# Fitting a nanobody to the helices of ribosomal protein bS20

The target is bS20, a protein of the small ribosomal subunit, from unclassified Gammaproteobacteria. The binder is a nanobody (VHH). Every structure and effect described here is a computed prediction, and none rests on a binding measurement.

Target sequence: MANTKQAEKRNRQNEKNRQNNKWQISRMRTAIKNVRLQIAAKDYAESMNAFKIATSFIDRLESKGKIHCNTAARLKSRLNAAIKALLPVADAS

Starting nanobody: EVQLVESGGGLVQPGGSLRLSCAASGSTFIIFAMAWYRQAPGKGRELVAGILSDGSTIYADSVKGRFTISRDNAKNTLYLQMNSLRPEDTAVYYCAFLARPEGSAYLRDYWGQGTLVTVSS

Backbone model:
């Protein structure tokens, strides 16, 4: 039946994509861990450098539909906020 | 400077074998993941095989059972054993390391220059 053959084709394509997705997600998670490492070291400048790298991985996965746009936005927002918390409150003067 | 150098490419007949090597030189760095990619003329770069951050391996379906990825941790060298080669395997093969230099937060992909593999009668 045509729908069954299309479902089997989609399953094979999904399995192929699963391996590539696994690869790309693993790389994104590594980049996010690197941001968190720099935040723990209290290094604002290196945290921002790592954040730019992680953002590019997150954005690529979002554009390919590998992660939901809400997930991508939440990840970036929470990392950015954690980095900004490293700044002293000198502007409160 | 970190340099990745591929070697082992060449011309081979269908059904033949080649072993690609990718050696890293330069400053000490922490490697998180390693992969082989390939790019055929007129096509995009595609993942062939990878060693993930957790040490597990993945293969594109087109090469499963024919290609084997491996590494030598002591030498920071990545290998790709390619058996039962087909004309569609013809491409420039690139190695890539996801890594950061020791003492740096700068995680990035490091790429080799590529090595040409031609499978033809």
């Amino acid at each position: 039946m045509a729908n069954t053959k299309q479902a089997e084709k989609r399953n094979r394509q999904n399995e192929k994509n699963r391996q590539n997705n696994k690869w790309q997600i693993s790389r994104m998670r590594t980049a996010i861990k690197n941001v968190r490492l720099q935040i723990a070291a209290k290094d604002y400048a290196e945290s921002m450098n790592a954040f730019k790298i992680a953002t590019s991985f997150i954005d690529r996965l979002e554009s390919k539909g590998k992660i939901h746009c809400n997930t991508a936005a939440r990840l970036k927002s929470r990392l950015n906020a954690a980095i900004k918390a490293l700044l002293p409150v000198a502007d409160a003067s | 400077e970190v340099q990745l150098v591929e070697s082992g490419g060449g011309l081979v007949q269908p059904g033949g074998s080649l072993r690609l090597s990718c050696a890293a030189s330069g400053s000490t760095f922490i490697i998180f993941a390693m992969a082989w990619y390939r790019q055929a003329p007129g096509k995009g770069r595609e993942l062939v095989a990878g060693i993930l951050s957790d040490g597990s391996t993945i293969y594109a379906d087109s090469v499963k059972g024919r290609f084997t990825i491996s590494r030598d941790n002591a030498k920071n060298t990545l290998y790709l054993q390619m058996n039962s080669l087909r004309p569609e395997d013809t491409a420039v093969y690139y190695c890539a390391f996801l890594a950061r230099p020791e003492g740096s937060a700068y995680l990035r992909d490091y790429w080799g220059q590529g090595t040409l593999v031609t499978v033809s009668s």

Residues are numbered sequentially along each chain, with no antibody numbering scheme.

The starting design lies against a helical surface of the target. At one end, target W23 is surrounded by the binder's A33 and A35 from CDR1, L52 and I58 from CDR2, and framework L47, and it forms a hydrogen bond with framework Y37. In the middle, binder F32, L98 and L107 gather around target T30, while binder D109 makes a salt bridge with target R27. At the other end, CDR3 residues A105 and Y106 reach target N34, Q38, E46, N49 and I53.

Each variant carries one edit to the binder and is compared with the parent, meaning the best design so far. A variant replaces the parent only if it ranks better.

## CDR3 against the helices

L107T is predicted to weaken binding greatly. In the parent, this CDR3 leucine rests against target T30, A31 and N34, which lie along one face of a helix. Threonine is shorter, branches next to the backbone and carries a hydroxyl, and the variant cannot be placed on the target with confidence. The likely cost is the loss of nonpolar surface that covers this stretch of helix.

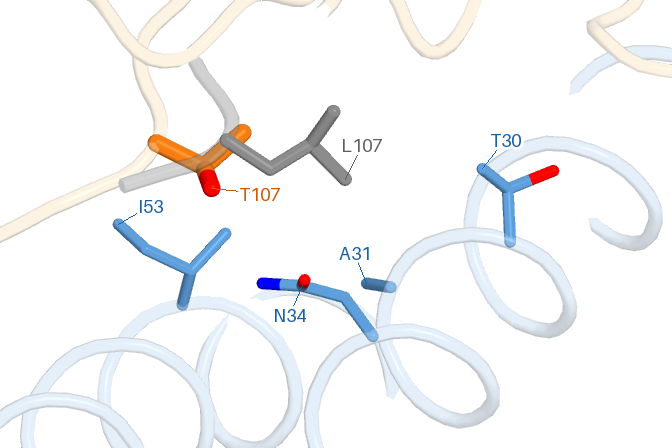
The L107T edit beside target T30, A31, N34 and I53, with the old side chain in gray, the new one in orange and the target's residues in blue. Here and below, any dashes link polar atoms that lie close in one sampled model; a bond that most other predictions lack is treated as absent in the text.

Y106L, one position earlier in the loop, leaves predicted binding about the same. The tyrosine lies against target N49 and I53, whereas the leucine only grazes I53. Giving up the ring and its hydroxyl costs little, which suggests that these contacts contribute modestly. The parent keeps its tyrosine.

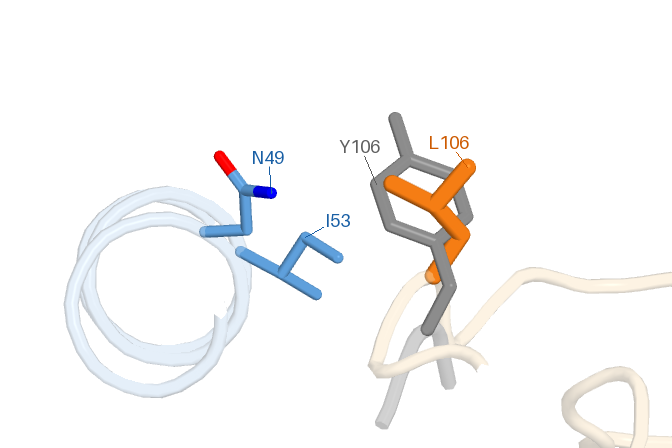
The Y106L edit with target N49 and I53.

With L107F, the design ranks far worse. Phenylalanine is nonpolar like leucine, yet the fit against target T30, A31 and N34 gives way to an uncertain binding arrangement. Hydrophobicity alone is apparently insufficient here, and a broad, rigid ring may not fit the space that leucine occupies.

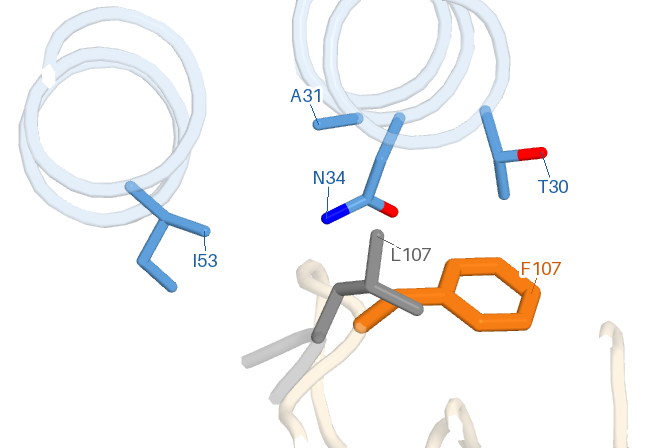
The L107F variant laid onto the parent's pose, with target T30, A31, N34 and I53.

L107I underperforms in silico, though less severely than the threonine and phenylalanine variants. Isoleucine keeps the contacts with target T30 and N34 but loses the one with A31. Because the two residues are isomers, the comparison points to shape. Leucine branches one carbon farther from the backbone, which probably helps it reach the small target alanine. L107 stays.

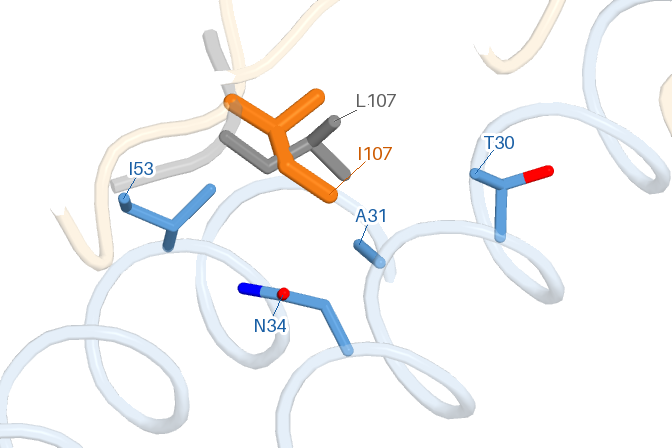
The L107I edit with target T30, A31, N34 and I53.

## Around target W23 and N34

A33G, in CDR1, makes no clear difference to predicted binding. The alanine's methyl group meets target W23, and glycine retains only a faint contact there. Elsewhere, binder L98 gains a contact with target F57. Either the methyl adds little or the new contact offsets its loss, and the edit is not carried forward.

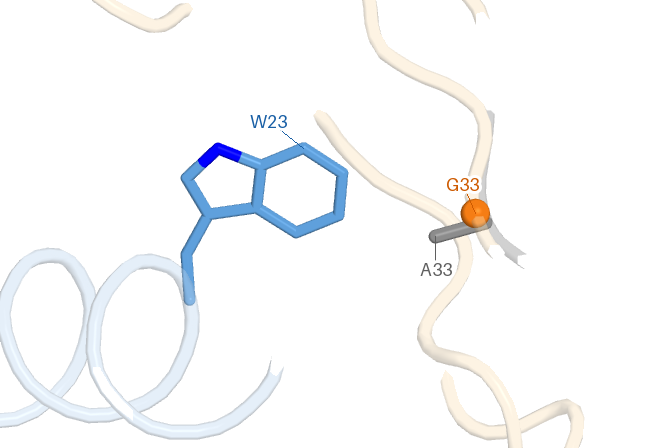
The A33G edit with target W23.

The CDR2 edit L52W also ranks about level with the parent. Leucine touches target K22 and W23, while tryptophan touches W23 and S26. The position evidently has room for a much larger side chain, but trading one neighbor of W23 for another brings no predicted advantage, so leucine remains.

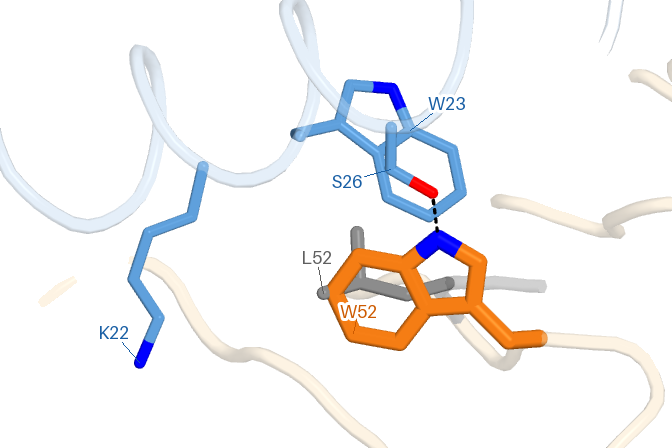
The L52W edit with target K22, W23 and S26.

Predicted binding is much weaker with R100S. This CDR3 arginine only brushes target N34 and L37 in the parent, yet the serine variant has no reliably modelled position on the target. Such light contacts do not explain so large an effect. The arginine may help shape the loop or supply a useful charge, and its case shows that a residue with little visible contact is not necessarily free to change.

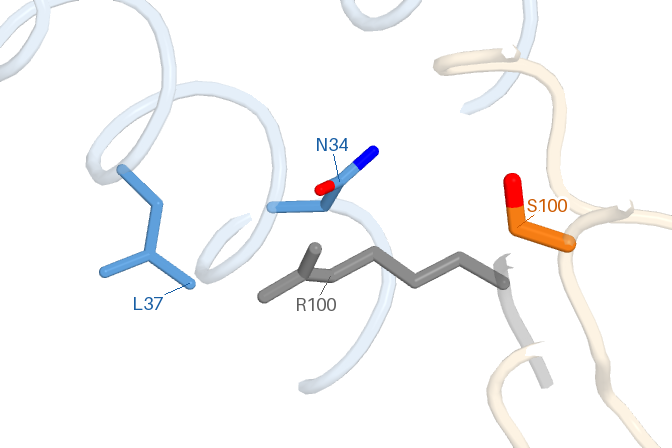
The R100S edit with target N34 and L37.

G50W is predicted to bind far more weakly. Glycine 50, at the start of CDR2, sits just within reach of target W23, and with tryptophan in its place the complex is no longer predicted with confidence. The absence of a side chain may be what leaves room for the target's ring. A second indole would probably compete for that space.

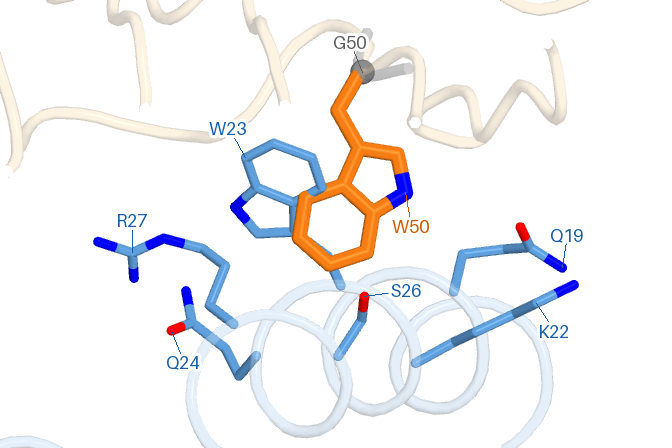
The G50W variant laid onto the parent's pose, with target Q19, K22, W23, Q24, S26 and R27.

A33I is predicted to strengthen binding. Where alanine touches only target W23, isoleucine also reaches R27, one helical turn along. Although arginine ends in a charge, its stem is hydrocarbon and can pair with an aliphatic side chain, so the gain plausibly comes from filling the space between that stem and the tryptophan ring. The variant comes out ahead even though binder I58 loses contact with target Q19 and binder Y106 with target N49. It becomes the parent, and I33 is carried forward.

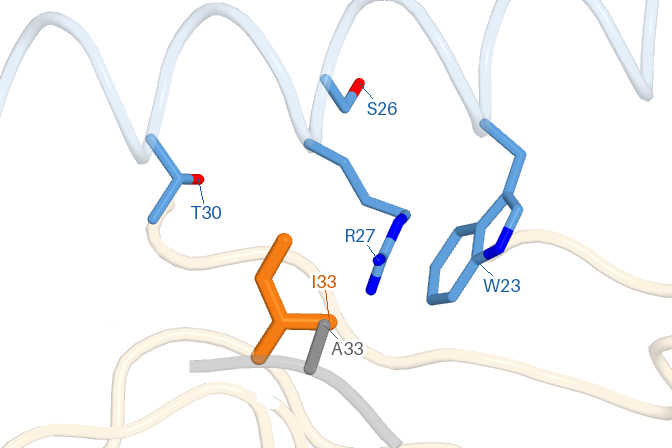
The A33I edit with target W23, S26, R27 and T30.

## Beside target W23 and R27

On this new parent, L98Y ranks far worse. The CDR3 leucine sits against target R27 and T30 in the middle of the interface, and the tyrosine variant yields no dependable model of the complex. A longer aromatic side chain probably crowds this spot, or brings a hydroxyl where it has no partner.

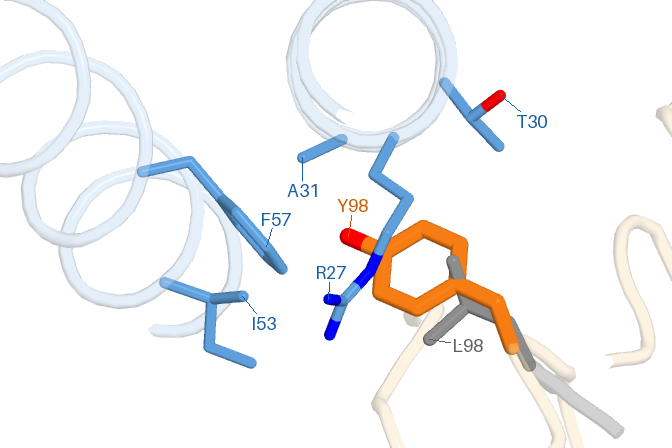
The L98Y edit with target R27, T30, A31, I53 and F57.

L52R underperforms in silico by a wide margin. In the current parent, L52 contacts target W23 and S26, while with arginine the binder's placement becomes uncertain. Since tryptophan is tolerated here in the starting design, charge is a more likely cause than bulk. Target K22 and R27 are close by, and both would tend to repel another positive group.

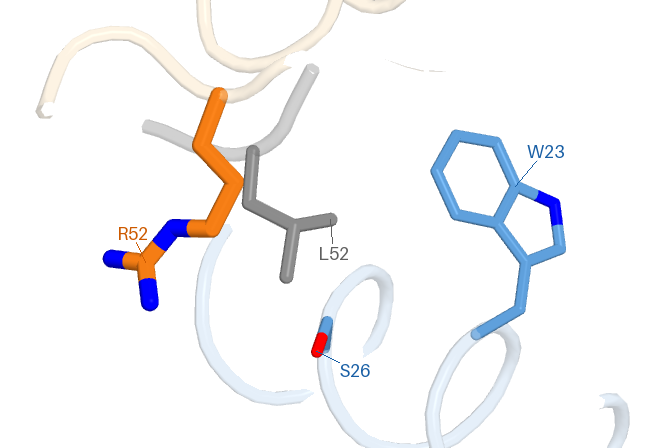
The L52R variant laid onto the parent's pose, with target W23 and S26.

With I33L, predicted binding is stronger. Leucine touches the same target residues as isoleucine, W23 and R27, and elsewhere binder L52 loses its contact with target S26, so the contacts alone do not account for the gain. Moving the branch outward may let the side chain settle more comfortably between the ring and the arginine stem. This variant becomes the parent, with L33 carried forward.

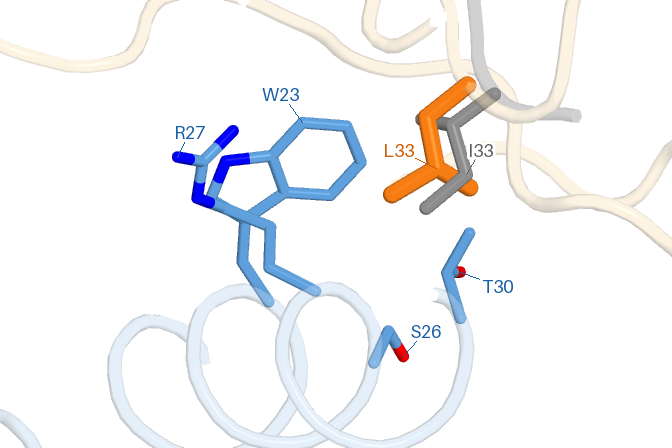
The I33L edit with target W23, S26, R27 and T30.

## CDR3 from target T30 to I53

A105R is predicted to weaken binding sharply. In the parent, the backbone of A105 forms hydrogen bonds with target N34 and E46, and the residue nestles against Q38, E46 and A50. Arginine loses those bonds and only skims target N34, E46 and N49. Binder F32 also loses contact with target L37, while binder D61 gains one with target E15. An arginine near a glutamate might promise a salt bridge, but none appears in the model. A small side chain seems to be what lets the loop come close enough to bond through its backbone.

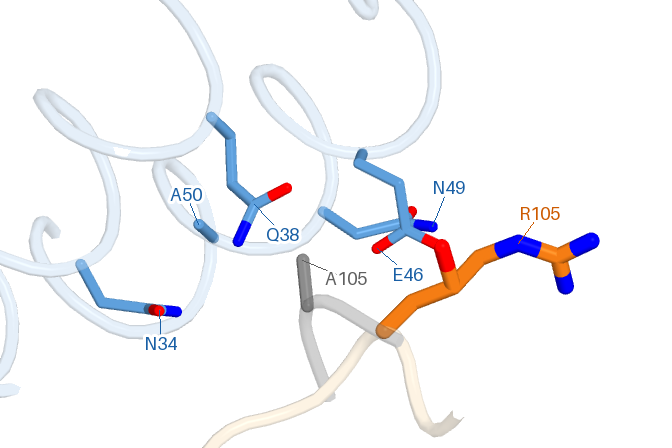
The A105R edit with target N34, Q38, E46, N49 and A50.

Y106F neither improves nor harms the ranking appreciably. Both rings lie against target I53, so the tyrosine's hydroxyl appears dispensable. Together with the earlier leucine variant, this suggests that the position accepts several sizeable hydrophobic side chains. Y106 is retained.

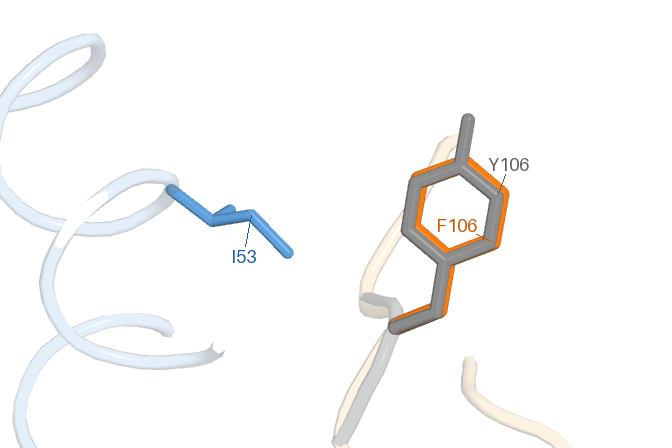
The Y106F edit with target I53.

The L107E variant is predicted to bind much more weakly. Leucine's contacts with target T30, A31 and N34 are replaced by a complex too uncertain to interpret. Although the target is rich in basic residues, this particular patch is uncharged, and a carboxylate would probably shed water here without finding a partner. Polar, aromatic, isomeric and acidic replacements all fall short of leucine, consistent with a site that selects for both shape and nonpolar character.

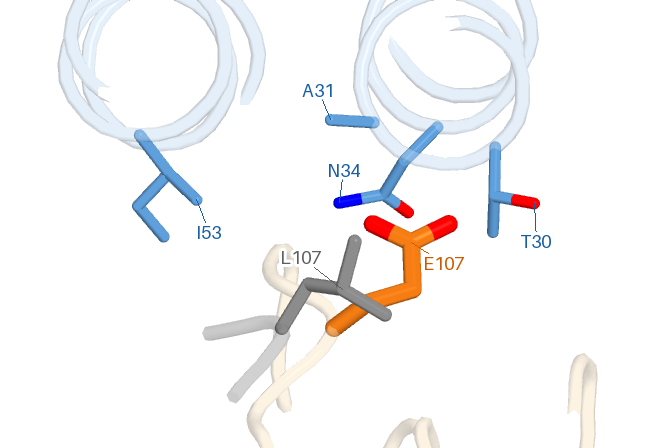
The L107E variant laid onto the parent's pose, with target T30, A31, N34 and I53.

## CDR1 and CDR2 along the W23 helix

F32Q leaves the ranking essentially unchanged. The CDR1 phenylalanine touches target T30 and L37, and glutamine keeps only T30. Binder L107 also loses its contact with target N34. The design tolerates these losses and a polar side chain, which suggests that position 32 does not depend on an aromatic ring. With no gain, the parent keeps F32.

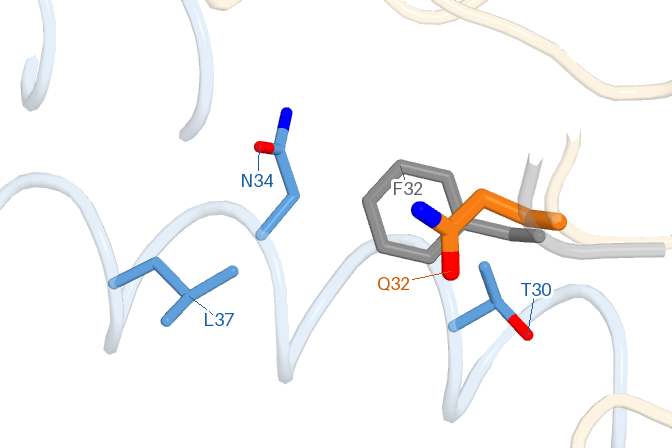
The F32Q edit with target T30, N34 and L37.

For L33R, predicted binding is far weaker. Leucine lies against target W23 and R27, whereas the arginine variant finds no trustworthy fit. Arginine can stack favorably on a tryptophan ring, but here it would also bring a positive charge next to target R27, in a space that appears to suit hydrocarbon.

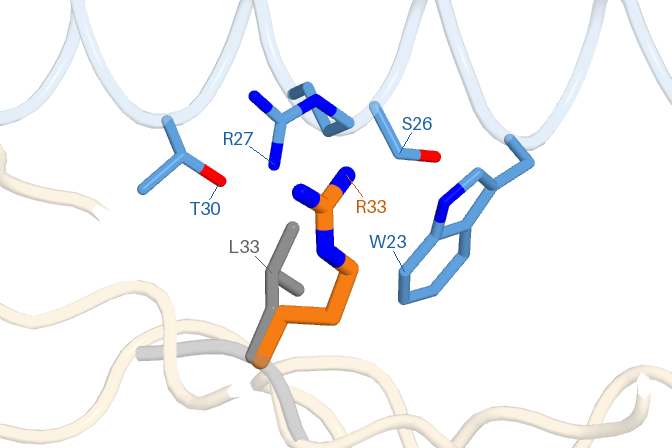
The L33R variant laid onto the parent's pose, with target W23, S26, R27 and T30.

L33K likewise ranks far worse. Lysine is slimmer than arginine, yet it too replaces leucine's contacts with target W23 and R27 with an unreliable prediction. The charge and length that they share are the likely problem. Across this position, glycine and alanine are tolerated, branched aliphatic residues do better, and long cationic ones do much worse.

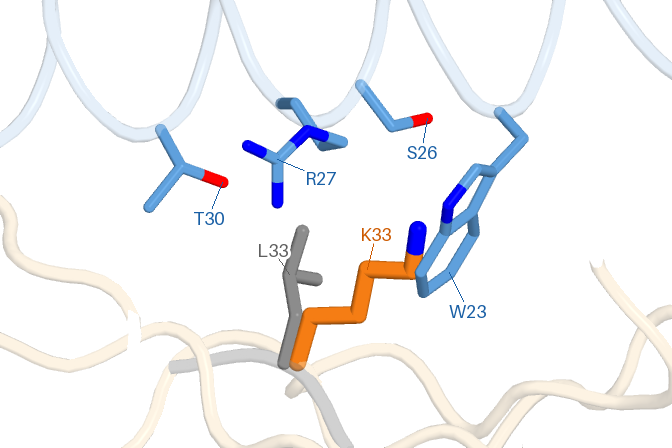
The L33K variant laid onto the parent's pose, with target W23, S26, R27 and T30.

I58L, in CDR2, performs about as well as the parent in silico. Isoleucine touches target K22 and W23, and leucine keeps both while adding Q19. The extra contact brings no clear benefit, so I58 stays. Unlike positions 33 and 107, this one seems indifferent to where the side chain branches.

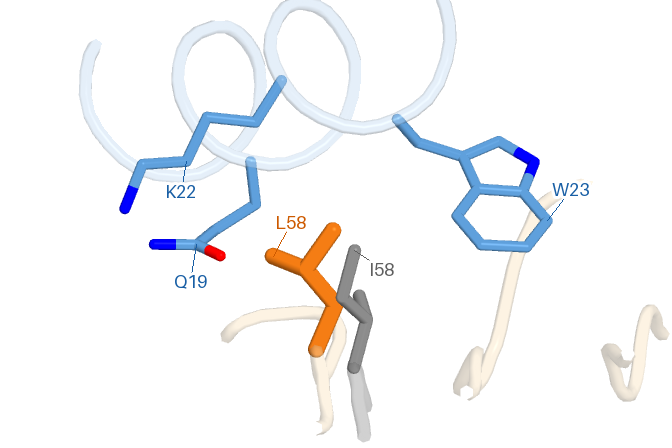
The I58L edit with target Q19, K22 and W23.

## The interface as a whole

The best design overall is the I33L variant. It differs from the start only by A33L, reached by way of isoleucine. It ranks far better than the starting design, and its interface is predicted with confidence.

Final nanobody: EVQLVESGGGLVQPGGSLRLSCAASGSTFIIFLMAWYRQAPGKGRELVAGILSDGSTIYADSVKGRFTISRDNAKNTLYLQMNSLRPEDTAVYYCAFLARPEGSAYLRDYWGQGTLVTVSS

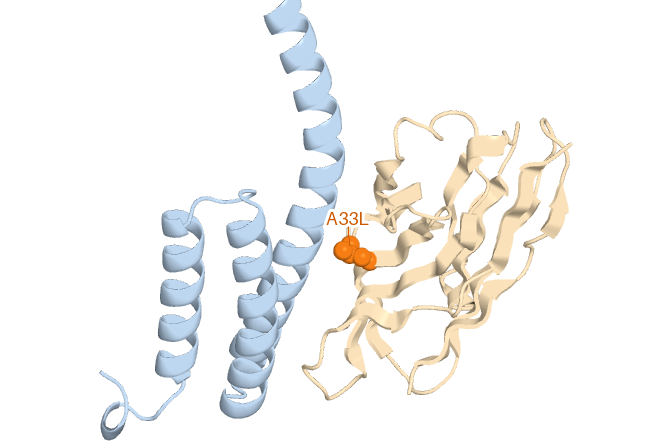
The whole final complex, with the target in pale blue, the binder in pale orange and the side chain that differs from the start as orange spheres.

The predictions favor a binder that surrounds target W23 with nonpolar side chains and continues that cover along the helix through R27, T30, A31 and N34. Leucine is the preferred residue among those tried at binder position 33, spanning target W23 and R27, and at position 107, against target T30, A31 and N34. Leucine also suits position 98. Small residues are favored where the chains approach closely, with G50 beside target W23 and A105 making backbone hydrogen bonds to target N34 and E46.

Binder R100 is worth keeping, and in the final model it forms a hydrogen bond with target N34. The hydrogen bond from binder Y37 to target W23 and the salt bridge from binder D109 to target R27 also persist, although no variant tests them. Binder positions 32, 58 and 106 allow some latitude, and position 52 accepts leucine or tryptophan.

The predictions argue against positive charge at binder positions 33 and 52, large side chains at 50 and 105, tyrosine at 98, and any of the tested replacements for L107. What they reward on this target is a well-shaped aliphatic side chain in the space between W23 and R27, with the close fit of CDR3 left intact.